A methionine near the C-terminus is the landmark of this site, offering a long, greasy side chain where a helix gives way to the final loop. The target is an NAD(P)H-dependent oxidoreductase from Xanthomonadales, and the binder is a helical minibinder of 93 residues. All structures and outcomes here are computational predictions, and none has been measured in an experiment.

Target: MRPRLLIVHHSHGWRTRKMAEVMAAAAEATDAVDVVSLGASDANIEDVLAADGYLIGSPETFGSMSGLIKDFFERIYYPAQDRVTGRPYALFVCAGNDGSGAIASMQRVARGLGWKEVQAPVLAHSDEVELRLRDCEQLGAGMALGLSMGIF

Starting binder: SREERRLEEVAAKLRKFDPLEAGRLLGVLIEFIFKISDAIEESGKEGLEEEYFDQLFDLMMEFLDEFEGKEITEEAIRELEEKLEAIVREIRQ

Computed backbone of the complex, before any changes:
Amino acid sequence: MRPRLLIVHHSHGWRTRKMAEVMAAAAEATDAVDVVSLGASDANIEDVLAADGYLIGSPETFGSMSGLIKDFFERIYYPAQDRVTGRPYALFVCAGNDGSGAIASMQRVARGLGWKEVQAPVLAHSDEVELRLRDCEQLGAGMALGLSMGIF
Amino acid sequence: SREERRLEEVAAKLRKFDPLEAGRLLGVLIEFIFKISDAIEESGKEGLEEEYFDQLFDLMMEFLDEFEGKEITEEAIRELEEKLEAIVREIRQ
Repeated sequence: MRPRLLIVHHSHGWRTRKMAEVMAAAAEATDAVDVVSLGASDANIEDVLAADGYLIGSPETFGSMSGLIKDFFERIYYPAQDRVTGRPYALFVCAGNDGSGAIASMQRVARGLGWKEVQAPVLAHSDEVELRLRDCEQLGAGMALGLSMGIF
Repeated sequence: SREERRLEEVAAKLRKFDPLEAGRLLGVLIEFIFKISDAIEESGKEGLEEEYFDQLFDLMMEFLDEFEGKEITEEAIRELEEKLEAIVREIRQ
């Protein structure tokens, strides 16, 4: 049975959404996982429970993850607690500065869920998103292959 | 295909490592699969893909054999990456 990769993102404009789309396409191209790619408002606890691994993407907003990614985590946190322990994840962030606040805030929630960070975050400065799309391809393919081959 | 078999050989070795280390090494492998593929296309060397990918997989297997059961240092990763870059440079000659 093929693993399922859940990609959840929020984007104020095109940037974080493009990163998510590239990751999803690269993961799909491996033909090794089923990809479910959703905006934060559309993702729910059933999606989280059904997935074997996660890619979570946010712009940095006021030094943290975006409000809609925060809302997603708030909606799924307690229902998922103790049910998703040890599942692999990685992050992607688009930021006008260094993005460290968004990364750190999401990592704190993921740690509470018991998720395991298995790839370095992809961080794109908002002026450099196009330059980081190859990193997005590599992250998408890496999560797909790592899940399907039992490496994580 | 041959490339799929070689990837599975590497994956079997990676499963013996700590998951975080294995994830990092998988990231290196994937990065260089892309770089080698790009270099082959840019240099018109599509007939030599098997030879260059075998060099990649051989280096990865050698590294994994050497470091099984050992701590992997940043220096070790840099040395692996330098050897992998040498393949890319050879393709581009």

That methionine is M149. The binder's first helix covers it and neighbouring I151 with L7, A11 and L14, while R15 hydrogen-bonds to its backbone. The second helix runs from the target loop around V118, across G142, to R134, E137 and Q138. Each mutant is built on the best design so far, and substitutions always name binder residues.

The first mutant is F34L, in the second helix, where the phenylalanine lies against target R134, E137 and Q138. Scoring it suggests poorer binding. Of those partners, leucine keeps only R134, although binder L26 and I30 pick up target L145. A broad ring probably covers the carbon stems of these polar side chains better.

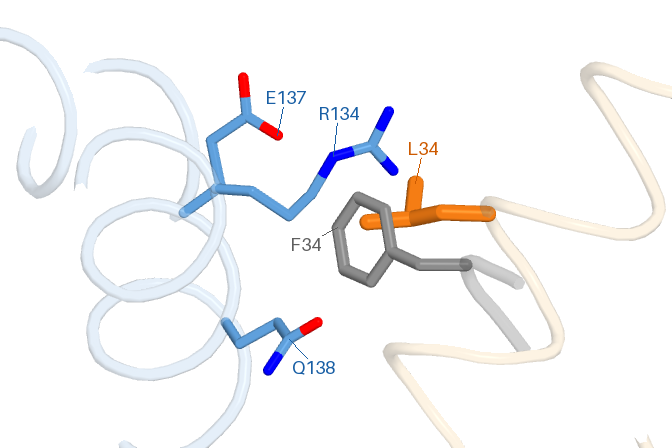
F34L beside target R134, E137 and Q138, with the old side chain gray, the new one orange and target residues blue. Only one of the repeated predictions is pictured each time, with dashes for its possible hydrogen bonds; only those that persist from model to model count as bonds in the text.

Next is E8D/A22V/R24W/D38F. Binder E8, A22 and R24 graze target M149, I151 and V118 respectively, and D38 forms a salt bridge with R134. This mutant is expected to bind far less tightly, and it cannot be placed reliably on the target. Losing the charge pair or adding bulk at close quarters could be responsible.

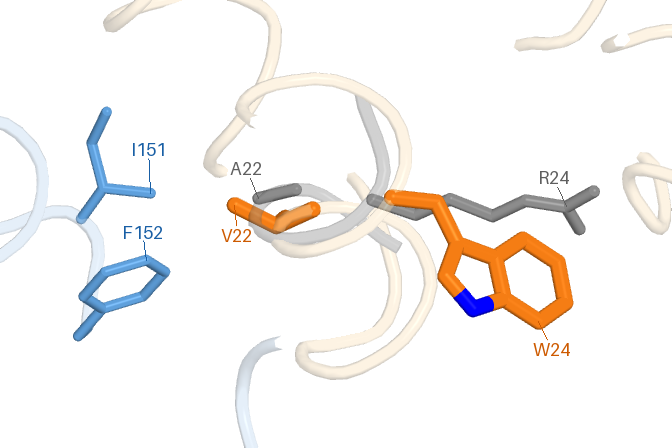
A22V and R24W near target I151 and F152.

F34Y adds a hydroxyl to the ring resting on target R134, E137 and Q138. I read the prediction as a non-event for binding. Tyrosine keeps the same partners, which supports the idea that the ring does the work.

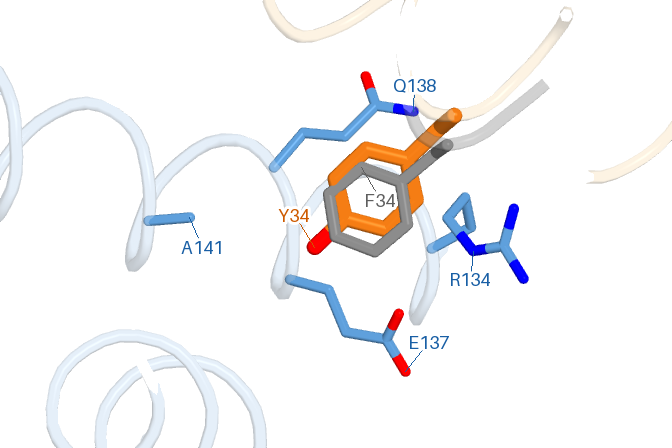
F34Y with target R134, E137, Q138 and A141.

In E3L/D38E/E49L/L59R, only D38 starts with a steady partner, target R134. E3 is in the first helix, and E49 and L59 are in the third. Relative to the best design so far, the modelled association weakens. E38 loses the salt bridge despite keeping the charge, and the others make no lasting contact. Glutamate's extra carbon may misplace the acid, though L59R could also disturb the binder's fold.

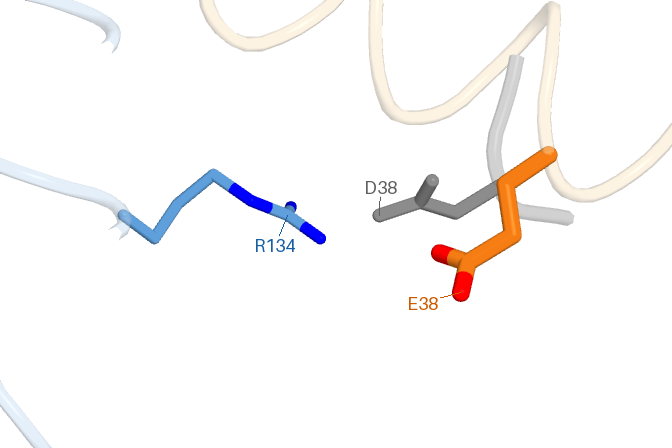
D38E and target R134.

L7E/A11T/A22G/L26Q changes residues around the target's C-terminus: L7 and A11 cover M149, A11 and L26 meet I151, A22 brushes it, and L26 also lies over G142. Scoring suggests much poorer binding, with no dependable arrangement of the complex. Polar groups are probably costly against this greasy patch, and glycine may loosen the helix.

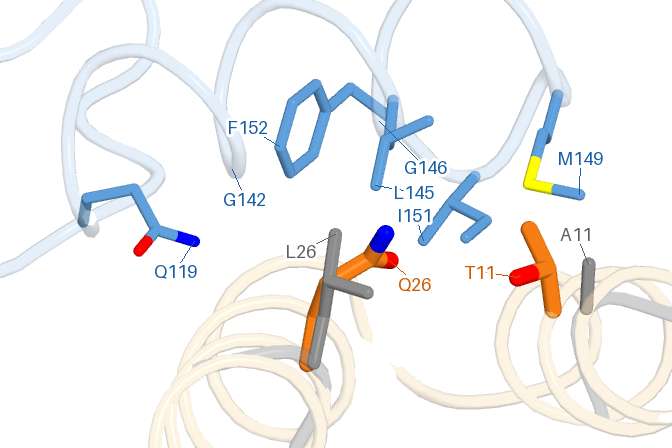
L26Q and A11T, laid onto the earlier design's pose, near target G142, L145, M149 and I151.

Now take L20F/R24E/E31R/E51K. L20 touches target V118, R24 grazes it, E31 leans on Q138, and E51 has no steady partner. With these substitutions, the binder is expected to bind more tightly. F20 spreads along target E117, V118, Q119 and A120, and E24 hydrogen-bonds to the A120 backbone. R31 stays on Q138, while K51 remains out of contact. A fuller grip on the loop is the likely explanation, though no single substitution can claim it. All four are carried forward.

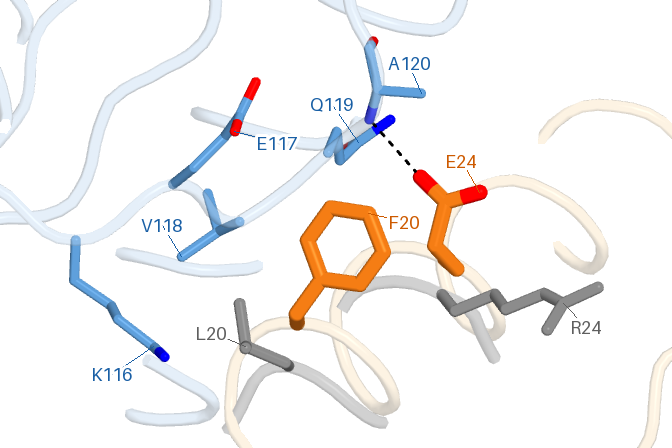
L20F and R24E along the target loop from K116 to A120.

G23F/E24M/L26Y/D38Q alters the second helix. G23 sits lightly against target V118, Q119 and F152, E24 holds the A120 backbone, L26 covers G142 and I151, and D38 pairs with R134. As I see it, the prediction is a large loss for binding. F23 reaches K116, V118 and F152, and Y26 hydrogen-bonds to the backbones of G142 and G146. However, M24 loses its hold, Q38 merely touches R134, and binder L14, R15 and F20 each give up a contact. The new rings may prop the binder away, so added contacts need not mean a better fit.

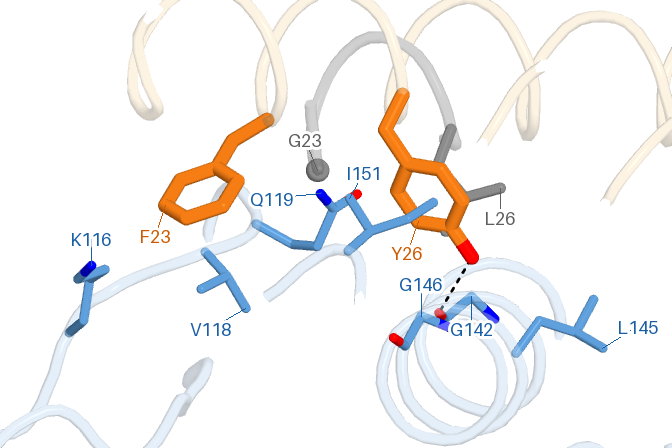
L26Y and G23F among target K116, V118, Q119, G142, G146 and I151.

E3L now comes alone, at a position with no steady target partner. The predicted association is essentially unaltered. Leucine makes no lasting contact either, which suggests that the earlier mutant containing it suffered from its other substitutions.

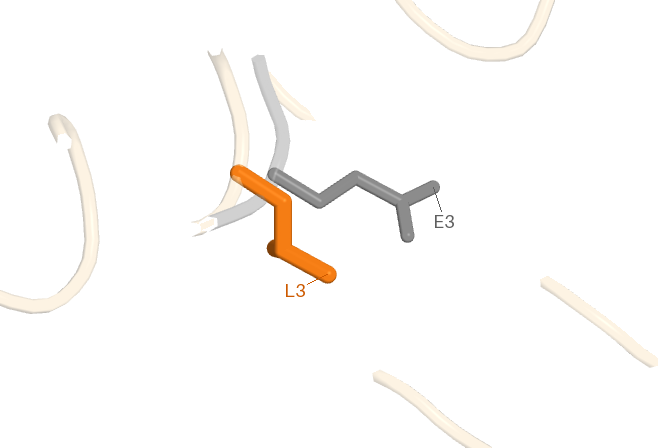
E3L, with no target residue close enough to draw.

In D18Q/G23Q/R31H/F34L, D18 is a loop residue without a steady partner, G23 skims target V118, Q119 and F152, R31 touches Q138, and F34 covers R134, E137 and Q138. Scoring points to much poorer binding. Q18 stays unengaged, Q23 meets V118 and F152, H31 hydrogen-bonds to Q138, and L34 keeps the ring's partners this time. Binder L26 gains M149, but E8, A11 and F20 lose M149, I151 and E117 respectively. A side chain at position 23 may upset the seating, and F34L has already scored worse alone.

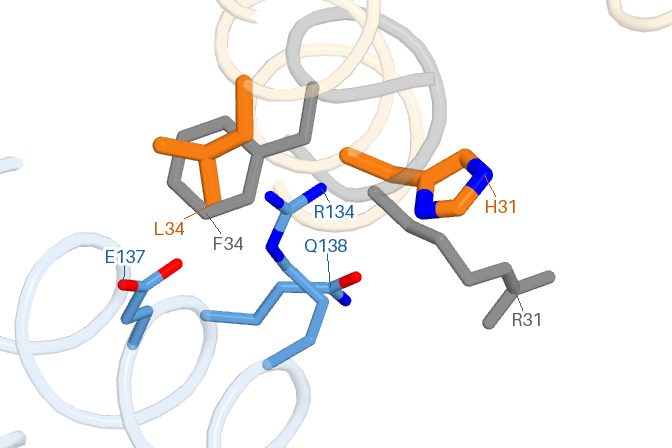
F34L and R31H beside target R134, E137 and Q138.

R15E/F20Y/R31V/D38A samples the length of the interface. R15 bonds to the target's M149 backbone and touches G150, F20 lines the loop, R31 meets Q138, and D38 pairs with R134. The binder is expected to bind far less tightly, and no trustworthy complex emerges. Glutamate cannot donate arginine's hydrogen bond and alanine cannot form a salt bridge, so two polar anchors are plausibly lost together.

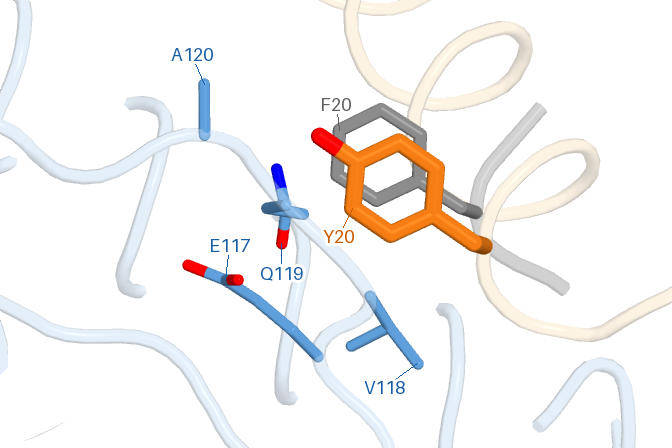
F20Y beside target E117, V118, Q119 and A120.

K35D reverses a charge in the second helix, where the lysine has no steady target contact. I read the prediction as a gain for binding. D35 forms a salt bridge with target R134, alongside that of D38, and binder E24 now also touches Q119. An acid one helical turn from D38 probably complements the arginine where lysine would repel it. This substitution is carried forward.

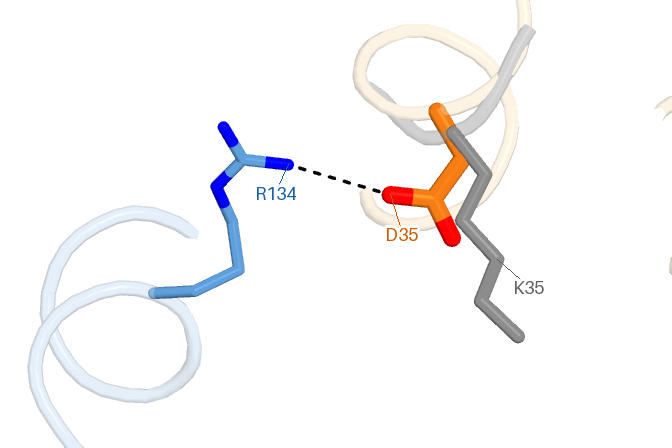
K35D and target R134.

E41K reverses a charge farther along that helix, again at a residue without a steady partner. Relative to the best design so far, the computed association is about the same. K41 also makes no lasting contact, and is presumably too far from the target to matter.

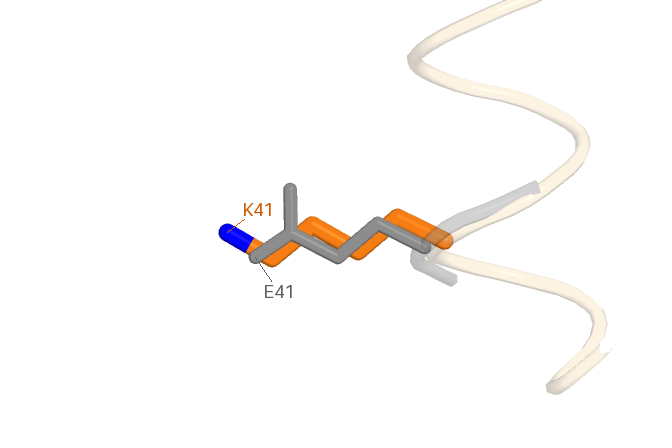
E41K, with no target residue near enough to show.

L26W enlarges the residue lying over target G142 and I151. Scoring suggests far poorer binding, and the binder finds no reliable placement. Because this substitution comes alone, the position itself is implicated. Target glycine leaves a shallow hollow that seems to fit leucine but not tryptophan's double ring.

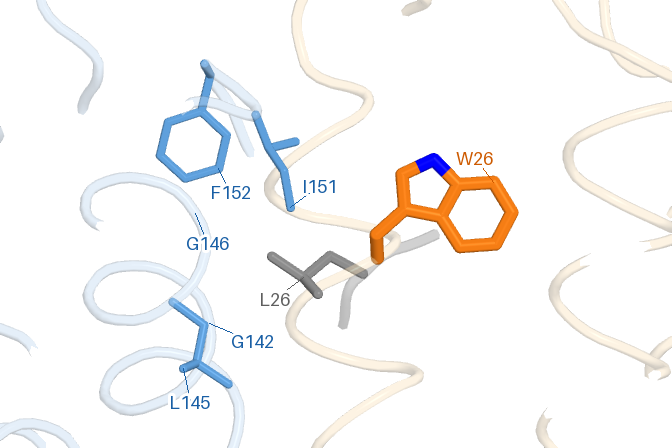
L26W, laid onto the earlier design's pose, among target G142, L145, G146, I151 and F152.

In A11S/L14D/F20S/G23R, A11 starts on target M149 and I151, L14 on I151, F20 along the loop, and G23 just within reach of V118, Q119 and F152. The mutant is expected to bind much less tightly. The binder shifts, leaving S11, D14 and S20 without steady partners and R23 against A120. Binder L26 and L29 find new contacts, but E24 loses the loop. Stripping hydrophobic cover while adding bulk at position 23 probably unseats it.

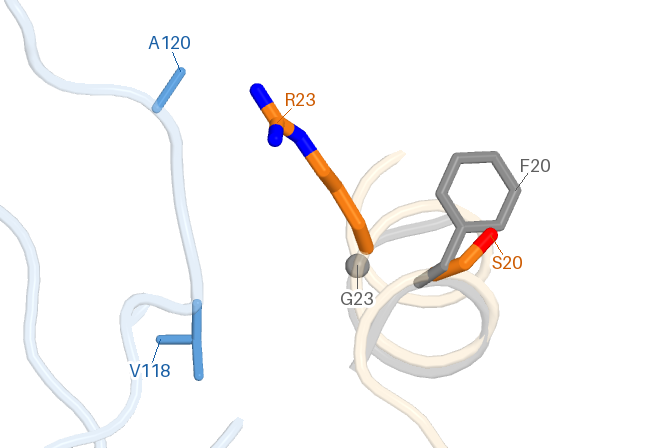
F20S and G23R near target V118 and A120, with the old binder laid onto the new pose.

In E8V/P19Y/G23N/E24T, E8 touches target M149, P19 and G23 skim V118 and F152, and E24 holds Q119 and the A120 backbone. To my eye, the prediction is a large loss for binding. Y19 and N23 both settle against V118 and F152, with Y19 also reaching K116 and the N23 backbone bonding to Q119. Yet V8 and T24 lose contact, and F20 comes off E117, V118 and Q119. The larger newcomers may crowd it from the loop.

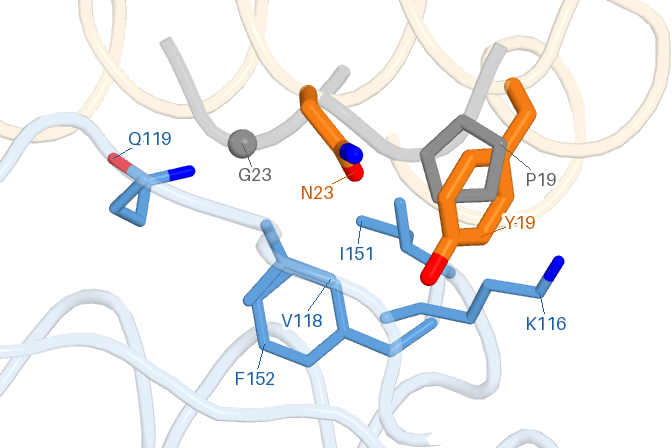
G23N and P19Y near target K116, V118, Q119, I151 and F152.

The best design overall carries L20F/R24E/E31R/K35D/E51K. It is predicted to bind far better than the start, with a confidently modelled interface.

Final binder: SREERRLEEVAAKLRKFDPFEAGELLGVLIRFIFDISDAIEESGKEGLEEKYFDQLFDLMMEFLDEFEGKEITEEAIRELEEKLEAIVREIRQ

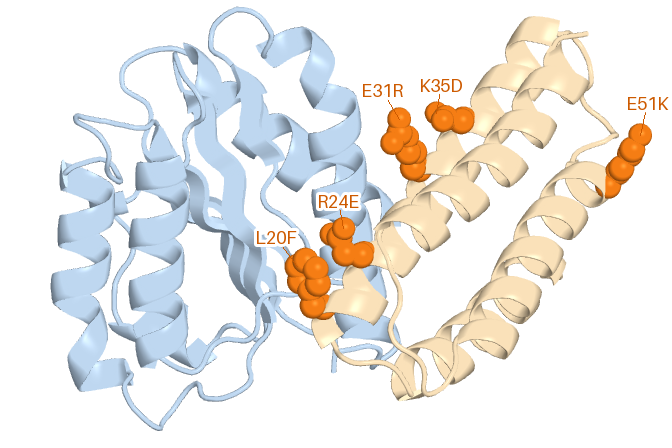
The final complex, with the target pale blue, the binder pale orange and side chains that differ from the start as orange spheres.

The predictions favor a binder that covers target M149 and I151 with nonpolar side chains at positions 7, 11 and 14, and offers the M149 backbone a hydrogen bond from R15. Leucine suits position 26 over target G142, with I30 alongside on Q138, A141 and L145. At the loop from E117 to A120, they favor F20 together with the hydrogen-bonding E24. Around target R134, they favor a ring at position 34, either phenylalanine or tyrosine, and aspartates at 35 and 38.

Avoid tryptophan at position 26 and leucine at 34, each predicted to be unfavorable on its own. Polar residues on the greasy patch, any side chain in place of G23, and replacements of D38 also accompany weaker predicted binding, though always alongside other substitutions. Changes at positions 3 and 41, away from the interface, make little predicted difference.